# Mutating a minibinder against a bacterial DUF2442 protein

The target is a bacterial DUF2442 domain-containing protein.

Target sequence: MPDVTGVECLENHRLALTFEDGARRELDVTELVPFDGVFAPLRNQDYFRSVRVNSDIGTIVWPNGADFCPDVLYERSRPMGAAHAQTAGGAAARP

Starting minibinder sequence: MKITLKEFIEEPIPGQYAYIFEDEDGTEYLVHVKIKKDKIRLYLFDAKTGRQLGAAKYLTKDNIKNLKENALEFLKNYKEEQKKLQ

Predicted starting complex, target first:
Amino acid sequence: MPDVTGVECLENHRLALTFEDGARRELDVTELVPFDGVFAPLRNQDYFRSVRVNSDIGTIVWPNGADFCPDVLYERSRPMGAAHAQTAGGAAARP
Amino acid sequence: MKITLKEFIEEPIPGQYAYIFEDEDGTEYLVHVKIKKDKIRLYLFDAKTGRQLGAAKYLTKDNIKNLKENALEFLKNYKEEQKKLQ
Repeated sequence: MPDVTGVECLENHRLALTFEDGARRELDVTELVPFDGVFAPLRNQDYFRSVRVNSDIGTIVWPNGADFCPDVLYERSRPMGAAHAQTAGGAAARP
Repeated sequence: MKITLKEFIEEPIPGQYAYIFEDEDGTEYLVHVKIKKDKIRLYLFDAKTGRQLGAAKYLTKDNIKNLKENALEFLKNYKEEQKKLQ
């Protein structure tokens, strides 16, 4: 599984991630873990938005050391823009 | 507390391993080991659900010959922290 090279906050607790293979994916962090213990500060939006990539470990991290395994981030996320091609087509395509 | 090693897995990707432990209640935990550029990262998961439990633990390469003991200690520390939240 590739490491994470970029992160952007979306609305609420959603993230857009860039992986070292060039993939751009999105996920909702509330679906990964309960926000308790080391993850409890994520309930606060200003704190949640302090996320950054630590390139030495190849994943996202928050100031208190909370992180996620990049394999989990890749497997549990979904491609960004996958639905964009369907919308741009405009034709009656099968679902 | 009693924790039993149930399985050790060498993954196809070099430097990746897993230890599956079972506690006295029958709950299974997976400690995933990722070794890259002399850095050793441990991630703890609930083996049934695949949810990550807590933050990663980082080890130096001096600990590579004691990976099982470090993985077990990591799980024990997690369980002790969960008792404090009770």

All structures and outcomes here are computed predictions, not measurements.

## K39V and F45P

Could the binder mutations K39V and F45P weaken the interaction with the target?

Result: Yes, they likely weaken it, so the starting sequence remains the working design.

The binder's loop residue K39 only grazes target D56, while F45, in strand 4, rests against target C69 and V72. The variant has no reliable pose. Proline removes an aromatic ring and tends to disrupt strands, but either mutation could be responsible.

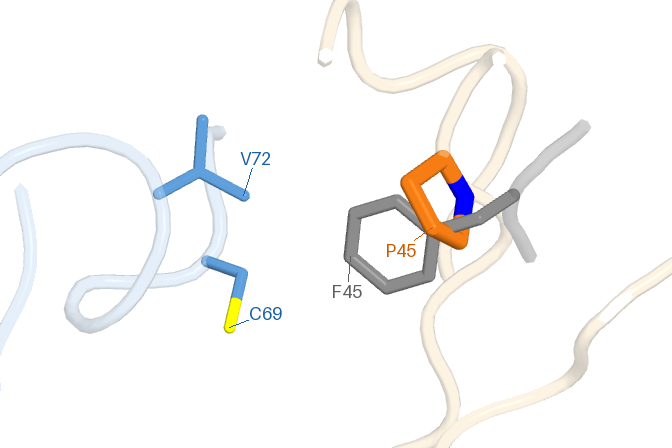
F45P near target C69 and V72, with the variant laid onto the earlier design's pose (old side chain gray, new orange, target residues blue). Dashes in these pictures mark polar contacts in a single prediction; the text goes by what most predictions agree on, which may be fewer bonds.

## N70K

Could N70K give the binder a tighter hold on the target?

Result: No, the predicted hold stays similar, and N70 is kept.

Neither asparagine nor lysine makes a lasting target contact from this spot in the binder's first helix, so the added charge apparently has no partner.

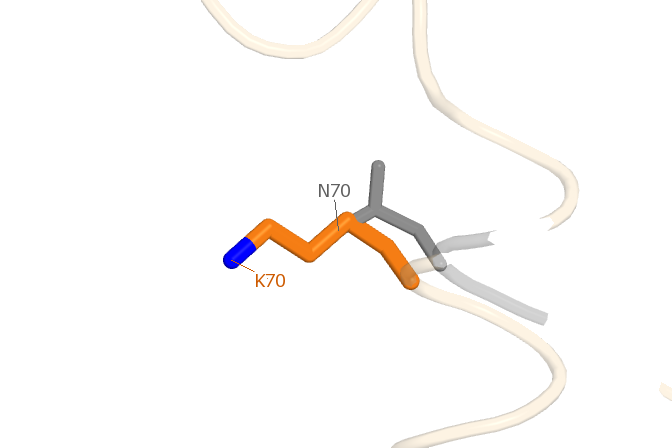
N70K, with no target residue close enough to draw.

## Y43H

Does Y43H, in the binder's strand 4, hurt or help binding?

Result: Neither, by prediction. The working design is unchanged.

Tyrosine lies against target C69. Histidine keeps that contact and also packs against target D67 and hydrogen-bonds to it. Meanwhile, binder K34 switches its salt bridge from target D71 to D3, and binder R41 shifts its packing from target I57 to P70. These gains and losses may cancel.

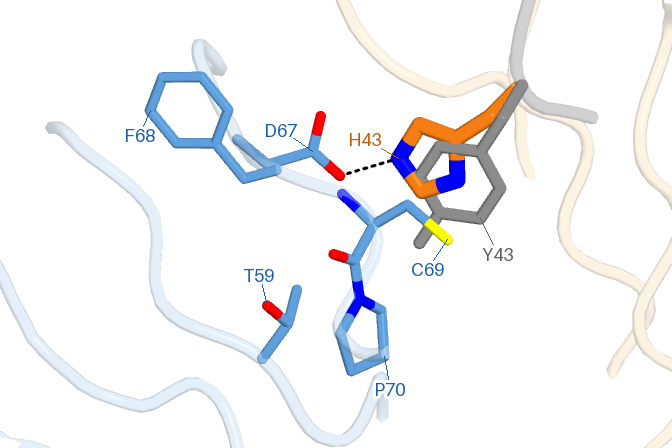
Y43H among target T59, D67, F68, C69 and P70.

## A56R

Could the binder loop mutation A56R weaken the interaction?

Result: Yes, it likely weakens it, and the mutation is dropped.

The backbone of A56 hydrogen-bonds to target D67. Arginine might seem a natural partner for an aspartate, yet no dependable pose emerges. Where the backbone comes this close to the target, a long side chain may not fit.

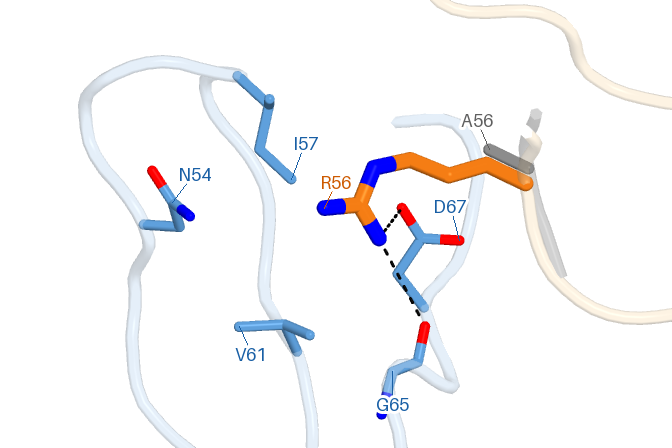
A56R near target N54, I57, V61, G65 and D67.

## Y43R

Could Y43R tighten the binder's hold?

Result: No, a looser hold is predicted, so Y43 stays.

Arginine replaces the ring lying against target C69, and the binder can no longer be placed with confidence. Since histidine is tolerated, the site may prefer a ring to a flexible, charged chain.

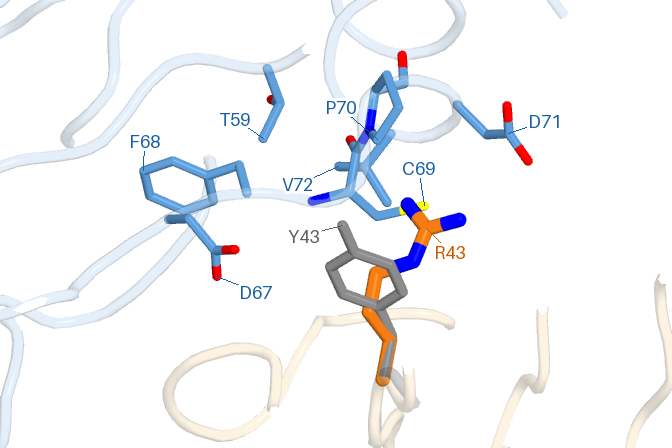
Y43R near target D67, F68, C69 and P70, with the variant laid onto the earlier design's pose.

## K34I and R51Y

Do K34I and R51Y together hurt or help the binder?

Result: Neither; predicted binding is about the same, and the pair is not adopted.

In the binder's strand 3, isoleucine gives up the K34 salt bridge to target D71 and only brushes C69 through D71. In a binder loop, R51 skims target E31 through P34, whereas tyrosine packs against L32, V33 and P34. Binder Y43 also gains contact with target P70. New packing may offset the lost charge pair, though the two effects cannot be separated.

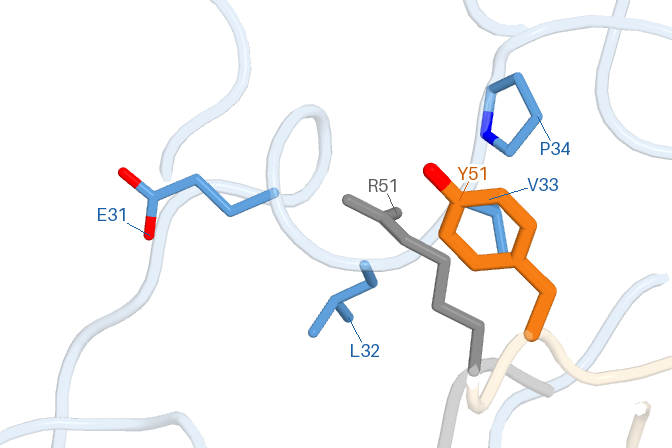
R51Y beside target E31, L32, V33 and P34.

## G54Y

Could the binder loop mutation G54Y weaken the interaction?

Result: Yes, weaker binding is expected, and G54 is retained.

Glycine lightly touches target V38 and F39. Those hydrophobic residues could in principle welcome a ring, but the tyrosine variant has no trustworthy pose. The loop may lack room, or may need a backbone shape that glycine adopts easily.

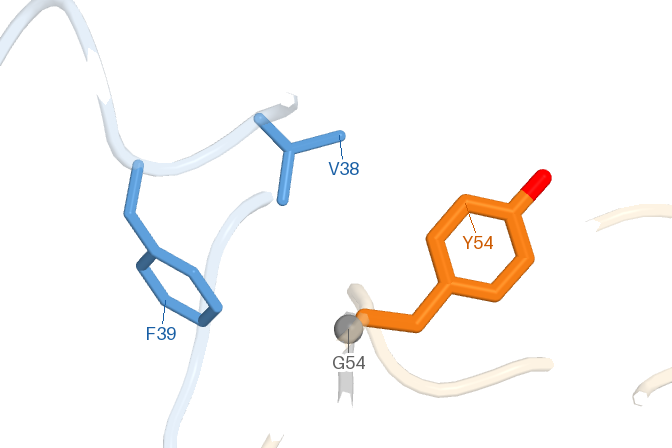
G54Y beside target V38 and F39.

## Q16N

Could Q16N give the binder a firmer grip?

Result: No, the modelled grip stays similar, so Q16 remains.

From the binder's strand 2, both amides only graze target D71. Binder K34 picks up packing against target P70, but shortening this peripheral side chain seems to matter little.

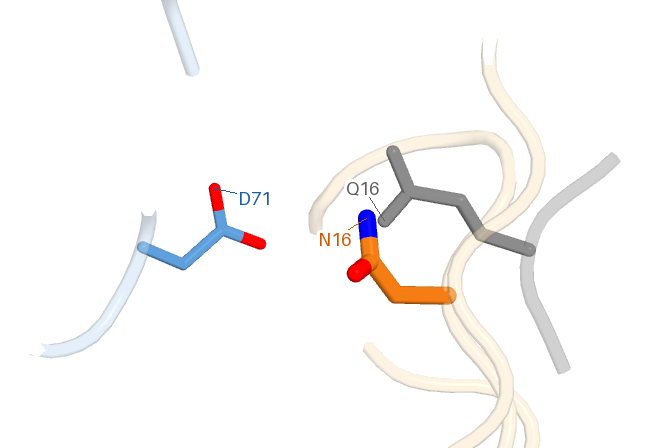
Q16N near target D71.

## A55Y and A56K

Do the binder loop mutations A55Y and A56K hurt or help?

Result: They are predicted to hurt, and both are discarded.

A55 sits lightly against target V38 and G65 through D67, while A56 makes its backbone hydrogen bond to D67. Enlarging both leaves no reliable pose. Crowding would agree with the A56R variant, although neither mutation can be singled out.

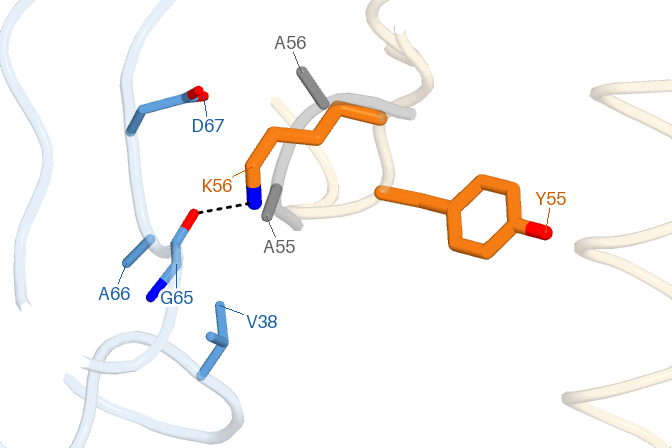
A55Y and A56K near target V38, G65, A66 and D67.

## Y43L

Could Y43L weaken the binder's interaction with the target?

Result: Yes, it likely does, and the working design keeps Y43.

Leucine could offer target C69 a hydrophobic surface, as tyrosine does, yet the binder's placement becomes uncertain. The tolerated residues, tyrosine and histidine, are both flat rings with a polar group, which suggests that hydrophobicity alone is not enough.

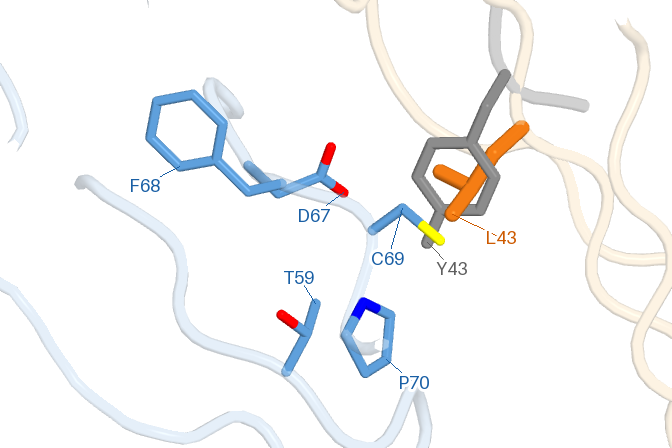
Y43L among target T59, D67, F68, C69 and P70.

## K34R and Q52K

Could K34R and Q52K give the binder a tighter hold?

Result: No, the computed hold is looser, and neither is carried forward.

Binder K34 forms a salt bridge with target D71. Binder Q52, in a loop, hydrogen-bonds to the backbone of target D67 and C69 and packs against F68. The variant yields no convincing pose. Arginine preserves the charge, whereas lysine cannot both donate and accept hydrogen bonds as glutamine does, so Q52K is the likelier cause, though it is not tested alone.

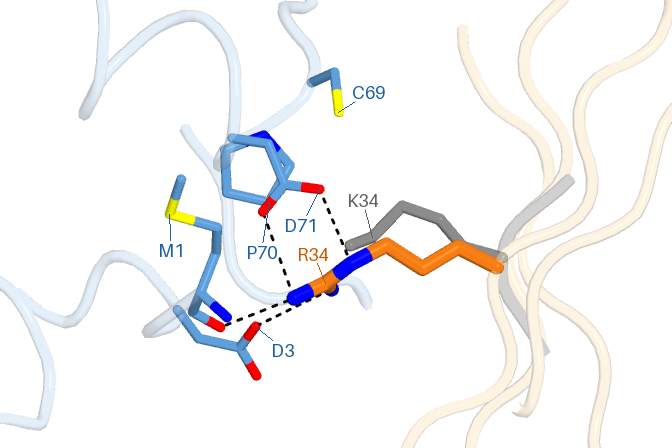
K34R near target M1, D3, C69, P70 and D71.

## F45M

Does F45M hurt or help the binder?

Result: Neither, according to the prediction, and F45 stays.

Phenylalanine packs against target C69 and V72, while methionine only brushes V72. The backbone hydrogen bond from binder A56 to target D67 also disappears. The contacts do not explain why these losses cost so little.

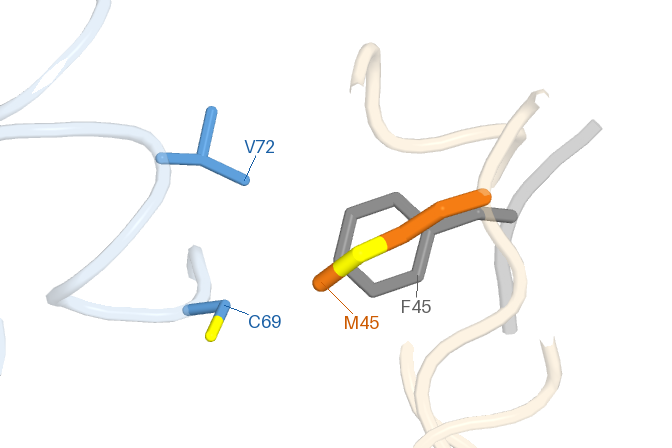
F45M beside target C69 and V72.

## A56G

Could A56G weaken the binder's interaction with the target?

Result: Unlikely; it should strengthen it greatly. This variant becomes the working design.

Glycine keeps the backbone hydrogen bond to target D67, and its binder neighbors rearrange. R41 gains a salt bridge to D67, Y43 gains a hydrogen bond to it, and K36 packs against target I57. In exchange, R41 loses its hydrogen bond to the I57 backbone, and binder Y58 loses its bond to D67.

Removing the methyl group may let the loop settle more comfortably against the target. That reading also fits the poorer predictions with arginine or lysine here.

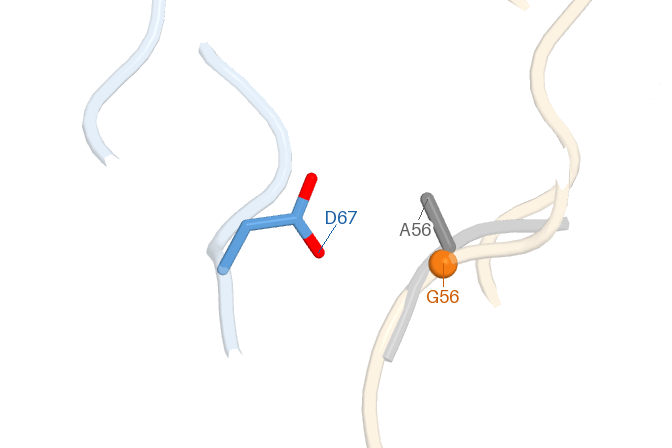
A56G beside target D67.

## R51Q

Could R51Q tighten the hold of the new working design?

Result: No, the hold is expected to stay similar, and R51 is kept.

Arginine now packs against target P34, whereas glutamine only skims target L32, V33 and P34. Neither the charge nor that packing appears essential.

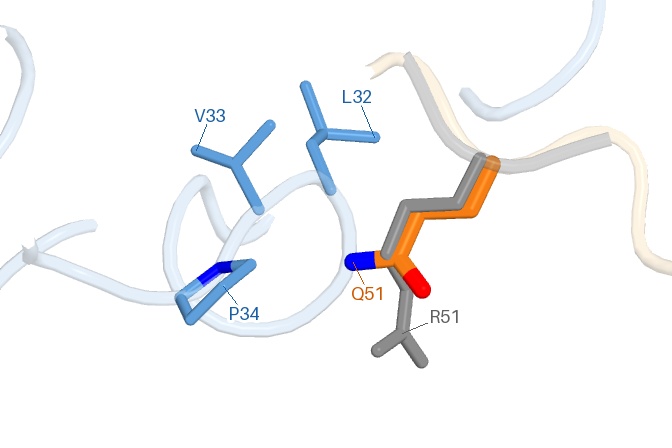
R51Q near target L32, V33 and P34.

## R41L and Y43H

Do R41L and Y43H, both in the binder's strand 4, hurt or help?

Result: They help, in the prediction, and both join A56G in the working design.

Leucine gives up the R41 salt bridge to target D67, but packs against target P70 as well as I57, a hydrophobic pair that suits it. Histidine keeps the tyrosine's hydrogen bond to D67, while its packing narrows from target D67 through P70 to C69 alone.

Binder Q52 and Y58 gain hydrogen bonds to D67, and binder K34 gains one to the backbone of target M1. Binder K39 loses its packing on target D56, and Y58 its bond to target N54. Y43H alone makes little difference in the starting design, but that design lacks G56, so the gain here belongs to the pair.

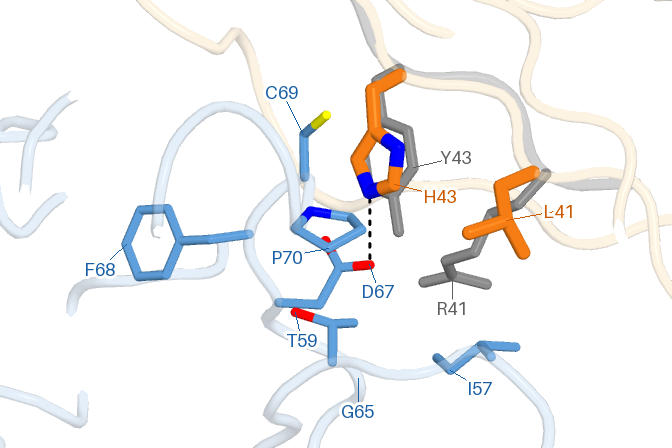
R41L and Y43H among target I57, D67, F68, C69 and P70.

## F45V

Could F45V weaken the binder's interaction with the target?

Result: Yes, it likely weakens it greatly, and F45 is retained.

Valine only grazes target V72, where phenylalanine packs against both C69 and V72. Binder L41 loses target P70, binder Q52 loses a hydrogen bond to target D67, and binder K34 trades target D71 for D3. New contacts from binder Q16 to target M1 and binder H32 to target C69 apparently do not compensate.

The longer methionine is tolerated in the starting design despite similarly sparse contact, so valine's short, branched shape may be what unsettles its neighbors.

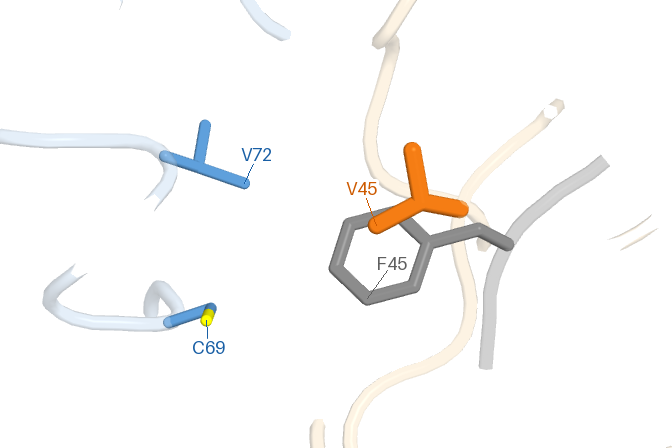
F45V beside target C69 and V72.

## Q52F

Could Q52F give the binder a tighter hold?

Result: No, a much looser hold is predicted, and Q52 stays.

Phenylalanine packs against target V33, F68 and C69, but cannot reproduce glutamine's hydrogen bonds to D67 and to the backbone of D67 and C69. Binder K34 also loses its bond to target M1. Extra hydrophobic contact seems a poor trade for that polar network, a reading consistent with the variant containing Q52K.

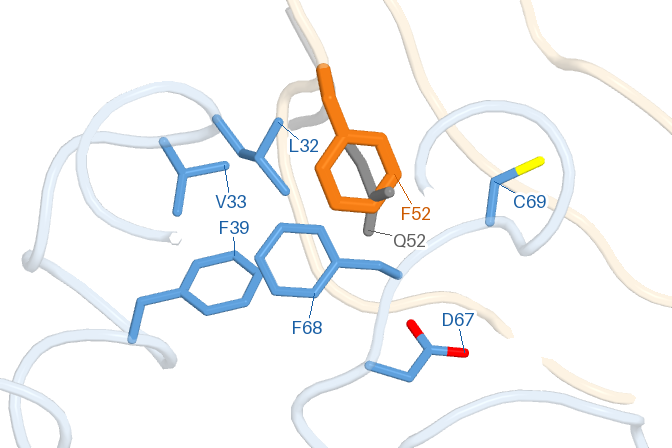
Q52F among target V33, F39, D67, F68 and C69.

## What this target wants from a binder

The best design carries R41L, Y43H and A56G. It has a confidently modelled interface and is predicted to bind far better than the starting design.

Final sequence: MKITLKEFIEEPIPGQYAYIFEDEDGTEYLVHVKIKKDKILLHLFDAKTGRQLGAGKYLTKDNIKNLKENALEFLKNYKEEQKKLQ

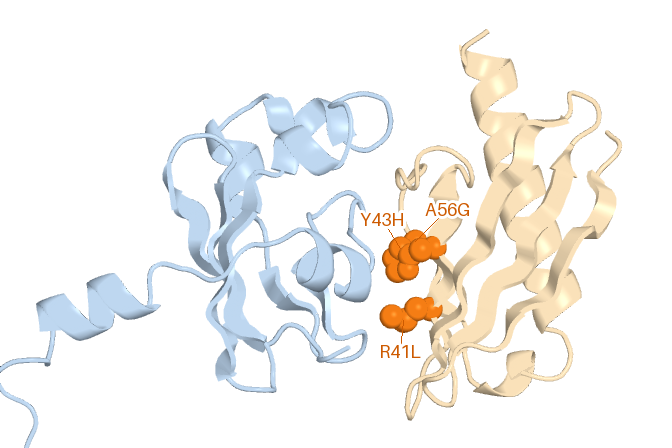
The final complex, with the target pale blue, the binder pale orange and the side chains changed from the start as orange spheres.

The predictions favor a binder built around target D67 through V72, with I57 alongside. Target D67 takes hydrogen bonds from binder H43, Q52, Y58 and the backbone of G56. On the binder, glycine is preferred at 56, glutamine at 52 and a ring capable of hydrogen bonding at 43.

Hydrophobic packing surrounds this center. Binder L41, adopted together with H43, meets target I57 and P70, while binder F45 covers target C69 and V72. Binder K34 and K36 form salt bridges with target D71 and D3, although the K34 bridge may be replaceable. Binder positions 16, 51 and 70 tolerate the changes tried.

The predictions argue against bulky side chains in the binder's 54–56 loop, arginine or leucine at 43, valine and probably proline at 45, and trading the hydrogen bonds of Q52 for hydrophobic packing.